Changing a Nanobody Against a Lysobacter Glyoxalase-like Domain-containing Protein

Target, a glyoxalase-like domain-containing protein from Lysobacter (possibly one domain of it): MINAHEQSEGRLFLQLYCHDQEQMAQFYESVLPFARVSDYIHGTGGGGEGYRHLVLARKDNGGAQIHLIHAKSWEEKALIGNLHFCVSVRRPLQIREFIEWRGLNVVAYHEAPWQETLVFQDPAGNTVSAVAFAPEVVGCGS

Starting nanobody, numbered sequentially along the chain rather than by an antibody scheme: DVQLQASGGGSVQAGGSLRLSCVASQNIFEEFNAGWYRQVPGSQRERVALILDDNTPYAGSVEGRFTISRDNAKNSIYLQMNNLKPEDSAVYYCRAKDRETYWGQGTQVTVSS

Backbone model:
């Protein structure tokens, strides 16, 4: 019997391993356009501490999800901070202050007629590029 | 030019609430990085709360007690301050930033024990 609650619709999910799921969730909720859509403890019925299931989704389109995973095993800890990915945002440069206020690293800023990009690290050390693509009227009137 | 006017400061006993308002002369809060800062004499001005789009980070010392909000129809941002403590006493400034930074005049908040 297939569990209909977990229906797949061809969505892309990012799995981010981390030491602190709450710190990561608060970061993505406060700096980028993500919100929590699931946060509960799984597996406590068999004893033990269970597994915290924490999922973030984009506020504006709901399509992309981030699954935050507490790294427990040696192999899982080796996956912390190893991803590079992009998130579309409206104003990349203005996010810089939010990143720096958290004491996190801004790696680069790049501005071109067709694309604005702010590159930074999240609390787990993943490299994130906040990107805005040029409107069809880049340099309008210039 | 862009002008910001802050209001709503005053004196209150510890545990009380105040609501600060900042009105812009132009419709800028939809587009600009905006926020509230505070300063005690002899100290640097510090960030209290920011708002950009739907993101509203707070200083750790005010998390859960203060709420920043925006009303684009009124060209305004607000700071609801609940459960005020004497250490919240300061001059509060609103700020808006795009490439340039615009500051409102300060409004004094005084919390007595």

All structures, and all effects of the changes on binding, were computed rather than measured.

1. The first variant carried Glu31→Trp in CDR1, and computed binding went down. The binder's glutamate had formed a salt bridge with target Arg91, and its backbone had hydrogen-bonded to the same residue. With tryptophan, no reliable model of the complex emerged, perhaps because so bulky a ring was hard to fit beside the arginine. The starting design remained the baseline.

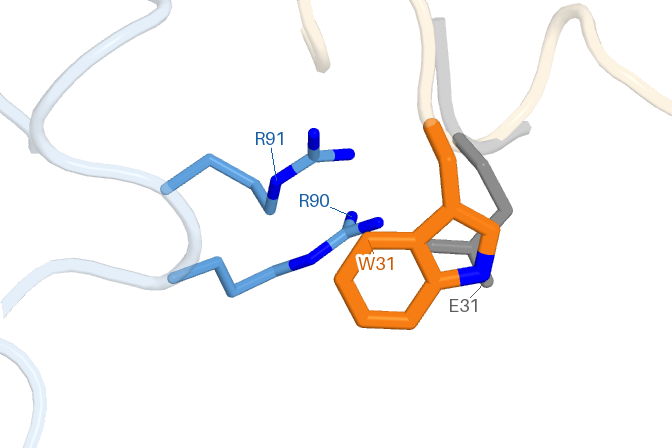
Glu31→Trp beside target Arg90 and Arg91, with the old side chain in gray, the new one in orange and target residues in blue. These views use one predicted model apiece and draw its polar contacts as dashes; a bond that most other predictions lack is treated as absent in the text.

2. The triple change Asn33→Gln/Leu50→Gly/Arg95→Leu was computed to be strongly unfavorable. All three original residues had met target Glu97: Asn33 through a hydrogen bond, Leu50 through packing and Arg95 through a salt bridge. The leucine had also rested against target Phe98 and Trp101 on the same helix. The variant could not be placed on the target with confidence. Lengthening an amide, deleting a nonpolar side chain and removing a positive charge probably disrupted this cluster, although the share of each was unknown. The baseline was kept.

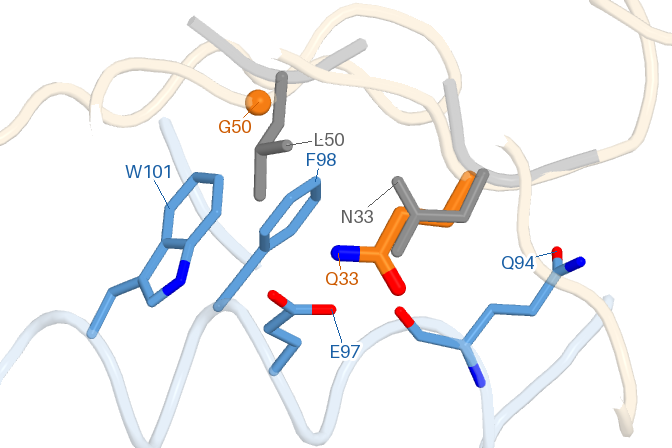
Asn33→Gln and Leu50→Gly with target Gln94, Glu97, Phe98 and Trp101.

3. With Arg95→Asn/Arg99→Asn in CDR3, the nanobody was predicted to bind worse. Its Arg95 had paired with target Glu97, and its Arg99 with target Glu111. Asparagine is short and neutral and cannot form either salt bridge, which offered a likely explanation, though the variant's position on the target was uncertain. Both arginines stayed in the baseline.

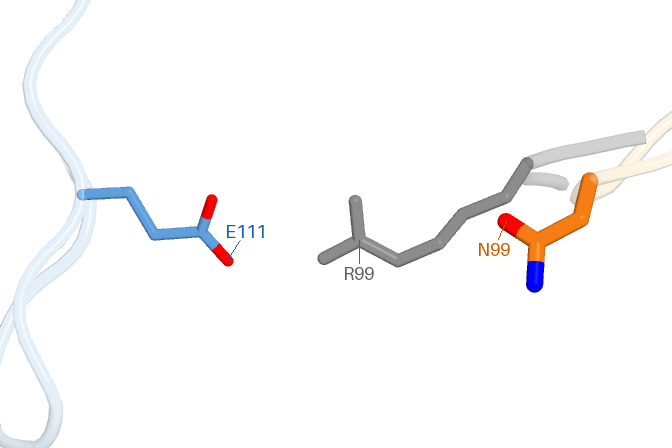
Arg99→Asn near target Glu111.

4. Combining Phe32→His/Leu50→Phe/Arg99→Val sent computed binding down. In the baseline, binder Phe32 only grazed target Gln94, whereas Leu50 lay against target Glu97, Phe98 and Trp101, and Arg99 formed its salt bridge with target Glu111. No trustworthy contacts could be assigned to the new residues. A rigid ring at position 50 may have crowded the target helix, and valine could not pair with a carboxylate, but the variant did not separate these possibilities. None of the changes was kept.

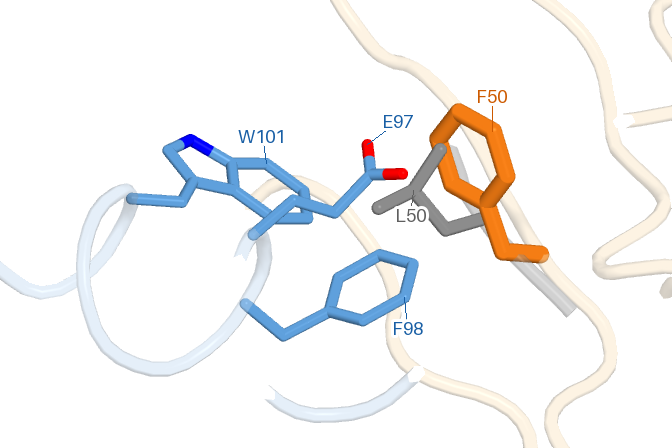
Leu50→Phe with target Glu97, Phe98 and Trp101.

5. The single change Pro57→Leu in CDR2 was computed to be favorable. Both proline and leucine packed against target Phe98 and Trp101, but the larger, more flexible leucine probably covered the two aromatic rings better. Elsewhere, binder Asn33 gained hydrogen bonds to the side chain and backbone of target Gln94, while the framework residue Arg47 lost its salt bridge with target Glu97. This variant became the baseline.

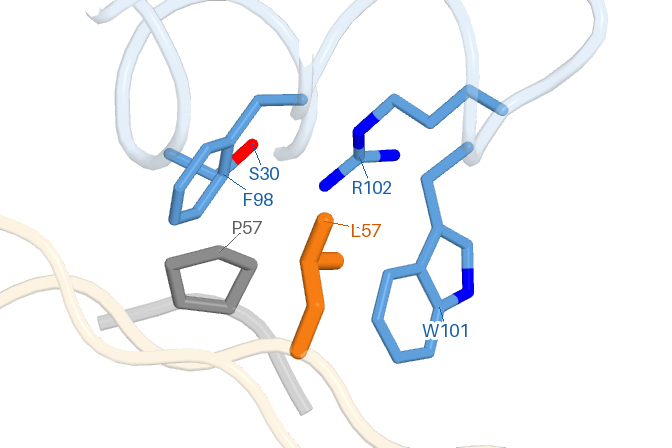
Pro57→Leu among target Ser30, Phe98, Trp101 and Arg102.

6. After Asn33→Tyr/Tyr58→Val, computed binding fell sharply. The binder's Asn33 had been nestled against target Gln94, hydrogen-bonding to that residue's side chain and backbone as well as to target Glu97. Binder Tyr58 had made only glancing contact with target Trp101. The variant gave no dependable bound structure. Replacing a compact, well-connected amide with a large ring seemed the likelier cause, although neither change was tested alone. The baseline stood.

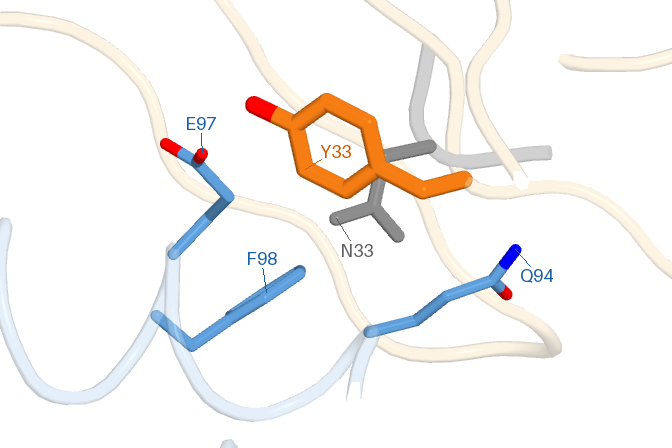
Asn33→Tyr beside target Gln94, Glu97 and Phe98.

7. The CDR2 variant Asn55→Asp/Leu57→Arg was predicted to bind far worse. The binder's Asn55 had touched target Ser30 and hydrogen-bonded to its backbone, while Leu57 had covered target Phe98 and Trp101. The new arrangement was too uncertain to interpret. However, aspartate lacks the hydrogen-bond donor of the asparagine side chain, and arginine brought a charge to a site that leucine had suited, so either could have contributed. Both changes were discarded.

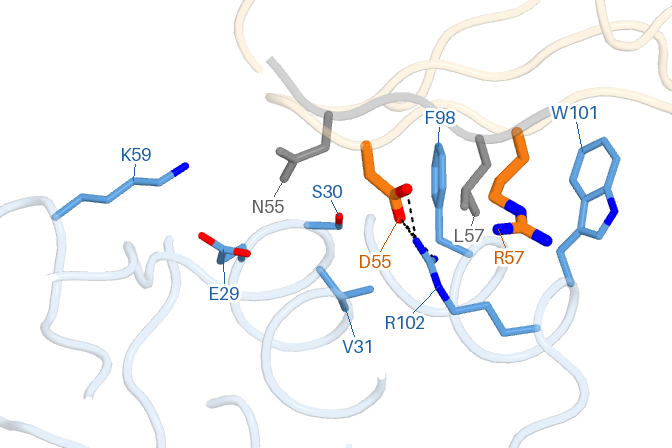
Asn55→Asp/Leu57→Arg with nearby target residues, including Ser30, Phe98, Trp101 and Arg102.

8. With Phe32→Tyr/Asp98→Ser, computed binding went up. The binder's Phe32 had scarcely reached target Gln94, and the tyrosine made no consistent target contact. At binder position 98 in CDR3, serine hydrogen-bonded to target Gln94, as aspartate had. The contacts therefore did not explain the gain, although shedding a negative charge may have helped against a surface bearing several glutamates. Both changes entered the baseline, joining Leu57.

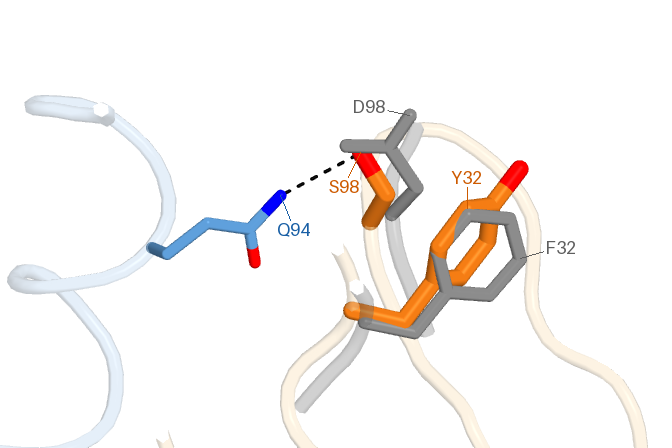
Phe32→Tyr/Asp98→Ser around target Gln94.

9. Three CDR2 changes, Leu52→Val/Asp53→Leu/Asn55→Thr, were together computed to be favorable. Binder Leu52 had packed against target Gln94 and Phe98, whereas valine lay against target Val31 and Phe98. Binder Asp53 had formed a salt bridge with target Arg90, and leucine exchanged this for packing against target Val31 and Gln94. Threonine kept the asparagine's contacts with target Ser30 and Phe98 and hydrogen-bonded to the backbone of that serine. Farther away, binder Glu31 gained packing against target Arg91 but lost a salt bridge with target Arg90, and binder Lys97 settled against target Glu97. Binder Tyr37 lost its hydrogen bond to that glutamate, and binder Leu50 lost contact with target Phe98. A better nonpolar fit around target Val31 plausibly outweighed the losses, though no single change could be credited. All three were carried into the baseline.

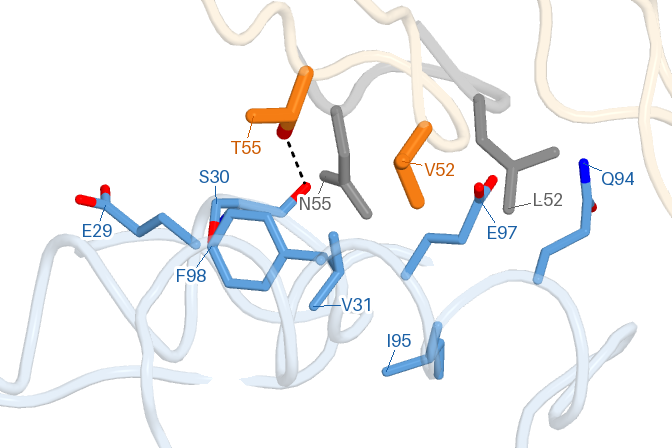
Leu52→Val and Asn55→Thr with surrounding target residues, including Ser30, Val31, Gln94 and Phe98.

10. The reversion Tyr32→Phe left computed binding about the same. Either ring merely brushed target Gln94, so the hydroxyl group appeared to matter little. This suggested that Asp98→Ser had supplied the gain in variant 8, with the caveat that CDR2 had since changed. The baseline retained Tyr32.

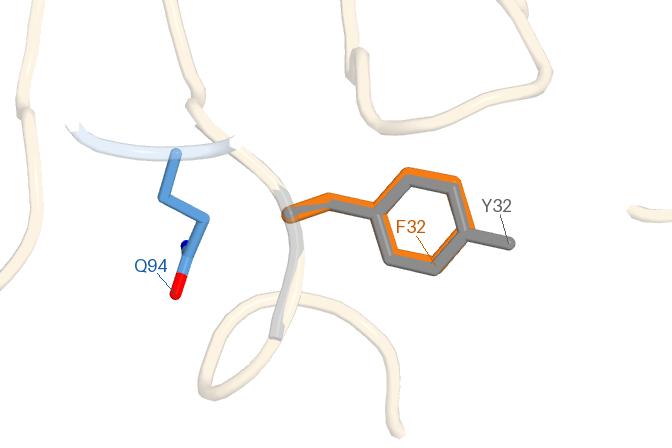
Tyr32→Phe near target Gln94.

11. Removing another hydroxyl group, by Tyr58→Phe, was computed to be essentially neutral. Tyrosine and phenylalanine each made only marginal contact with target Trp101, as would be expected of a position at the rim of the interface. The baseline was unchanged.

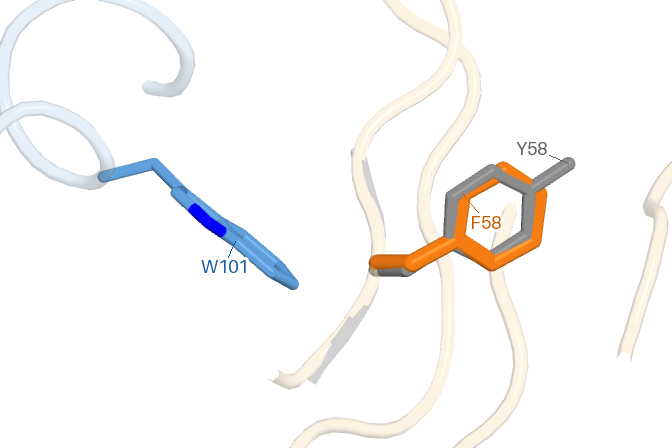
Tyr58→Phe near target Trp101.

12. The pair Leu57→Arg/Arg95→Tyr drove computed binding steeply down. Arginine at binder position 57 still lay against target Phe98 and Trp101, but it brought its positive charge close to target Arg102. Tyrosine at binder position 95 touched and hydrogen-bonded to target Glu97, in place of the former salt bridge. Although binder Leu50 regained contact with target Phe98, Val52 and Leu53 both lost their packing against target Val31, and Leu53 also left target Gln94. Charge repulsion, the missing salt bridge and a loosened CDR2 could all have contributed. Repulsion would also fit variant 7, but Leu57→Arg was not isolated in either case. The baseline was kept.

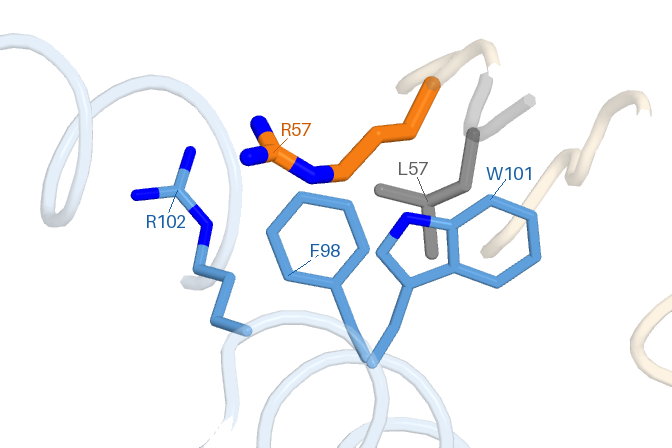
Leu57→Arg with target Phe98, Trp101 and Arg102.

13. A variant carrying Tyr32→Ser was predicted to bind about as well as the baseline. Where tyrosine had only skimmed target Gln94, serine hydrogen-bonded to it through its own backbone. Meanwhile, the backbone of binder Glu31 lost its hydrogen bond to that glutamine, and binder Arg99 lost its packing against target Leu93. One backbone bond seemed to have stood in for another, and an aromatic ring at position 32 appeared unnecessary. The change was not adopted.

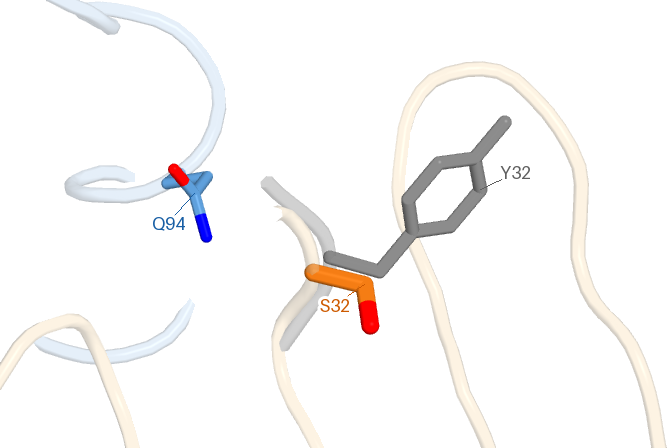
Tyr32→Ser beside target Gln94.

14. Computed binding held roughly steady with Glu31→Thr. Threonine preserved both the packing against target Arg91 and the hydrogen bond from the binder's backbone to target Gln94, giving up only the salt bridge with the arginine. That charge pair thus seemed dispensable, which suggested that the tryptophan of variant 1 had suffered more from its bulk than from its lack of charge. The baseline kept Glu31.

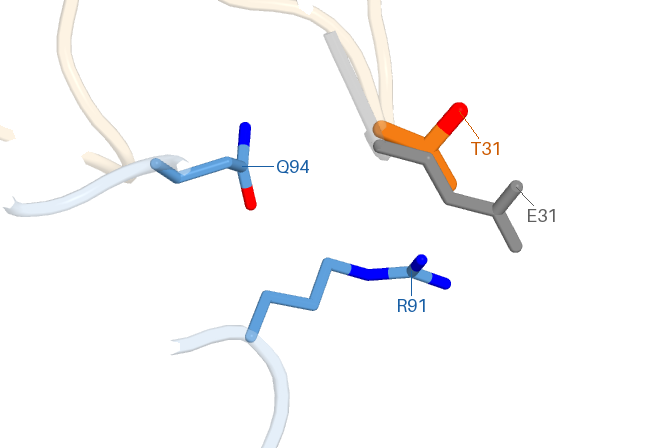
Glu31→Thr with target Arg91 and Gln94.

15. The change Leu50→Lys was computed to be unfavorable. Like leucine, lysine packed against target Glu97 and Trp101, and it added a salt bridge with the glutamate, while binder Val52 lost contact with target Val31. The new charge pair may not have repaid the cost of taking lysine out of water, particularly as binder Arg95 already paired with the same glutamate. Leucine remained in the baseline.

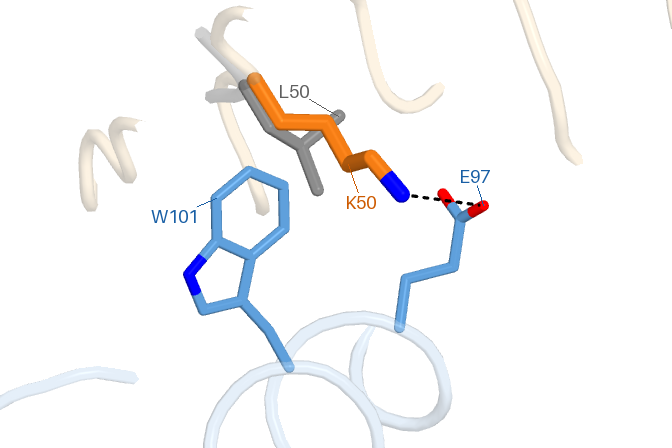
Leu50→Lys with target Glu97 and Trp101.

The best design overall was variant 9, which carried Phe32→Tyr/Leu52→Val/Asp53→Leu/Asn55→Thr/Pro57→Leu/Asp98→Ser. It was predicted to bind far better than the starting nanobody, and its interface was modelled with confidence.

Final sequence: DVQLQASGGGSVQAGGSLRLSCVASQNIFEEYNAGWYRQVPGSQRERVALIVLDTTLYAGSVEGRFTISRDNAKNSIYLQMNNLKPEDSAVYYCRAKSRETYWGQGTQVTVSS

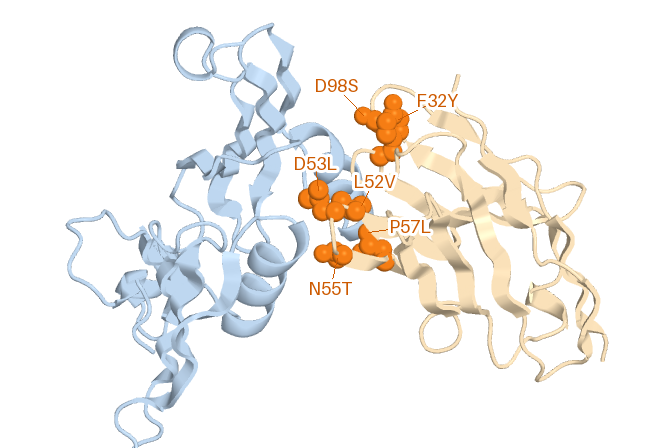
The final complex, with the target in pale blue, the binder in pale orange and side chains that differ from the start as orange spheres.

Against this target, the predictions favored a binder that covered the helical residues Val31, Phe98 and Trp101 with medium-sized aliphatic side chains. Binder Leu50, Val52, Leu53 and Leu57 supplied that surface, flanked by Arg47 against target Trp101 and by Thr55, which hydrogen-bonded to the backbone of target Ser30. The evidence for leucine was most direct at positions 50 and 57, where single changes were compared.

For the target's polar residues, the favored design used a compact amide, Asn33, to link target Gln94 and Glu97. It also placed positive charges opposite the acids, with Arg95 meeting target Glu97, and Arg99 meeting target Glu111 and Glu116 while hydrogen-bonding to target Tyr109. A small neutral residue appeared preferable to aspartate at binder position 98. There was more freedom at the binder's rim, where position 31 accepted glutamate or threonine, position 32 phenylalanine, tyrosine or serine, and position 58 tyrosine or phenylalanine.

The predictions argued against tryptophan at binder position 31 and against lysine at 50, despite its added salt bridge. Less certainly, because the changes came in combination, they also disfavored larger residues at 33, glycine or phenylalanine at 50, aspartate at 55, a positive charge at 57 near target Arg102, and loss of the arginines at 95 and 99.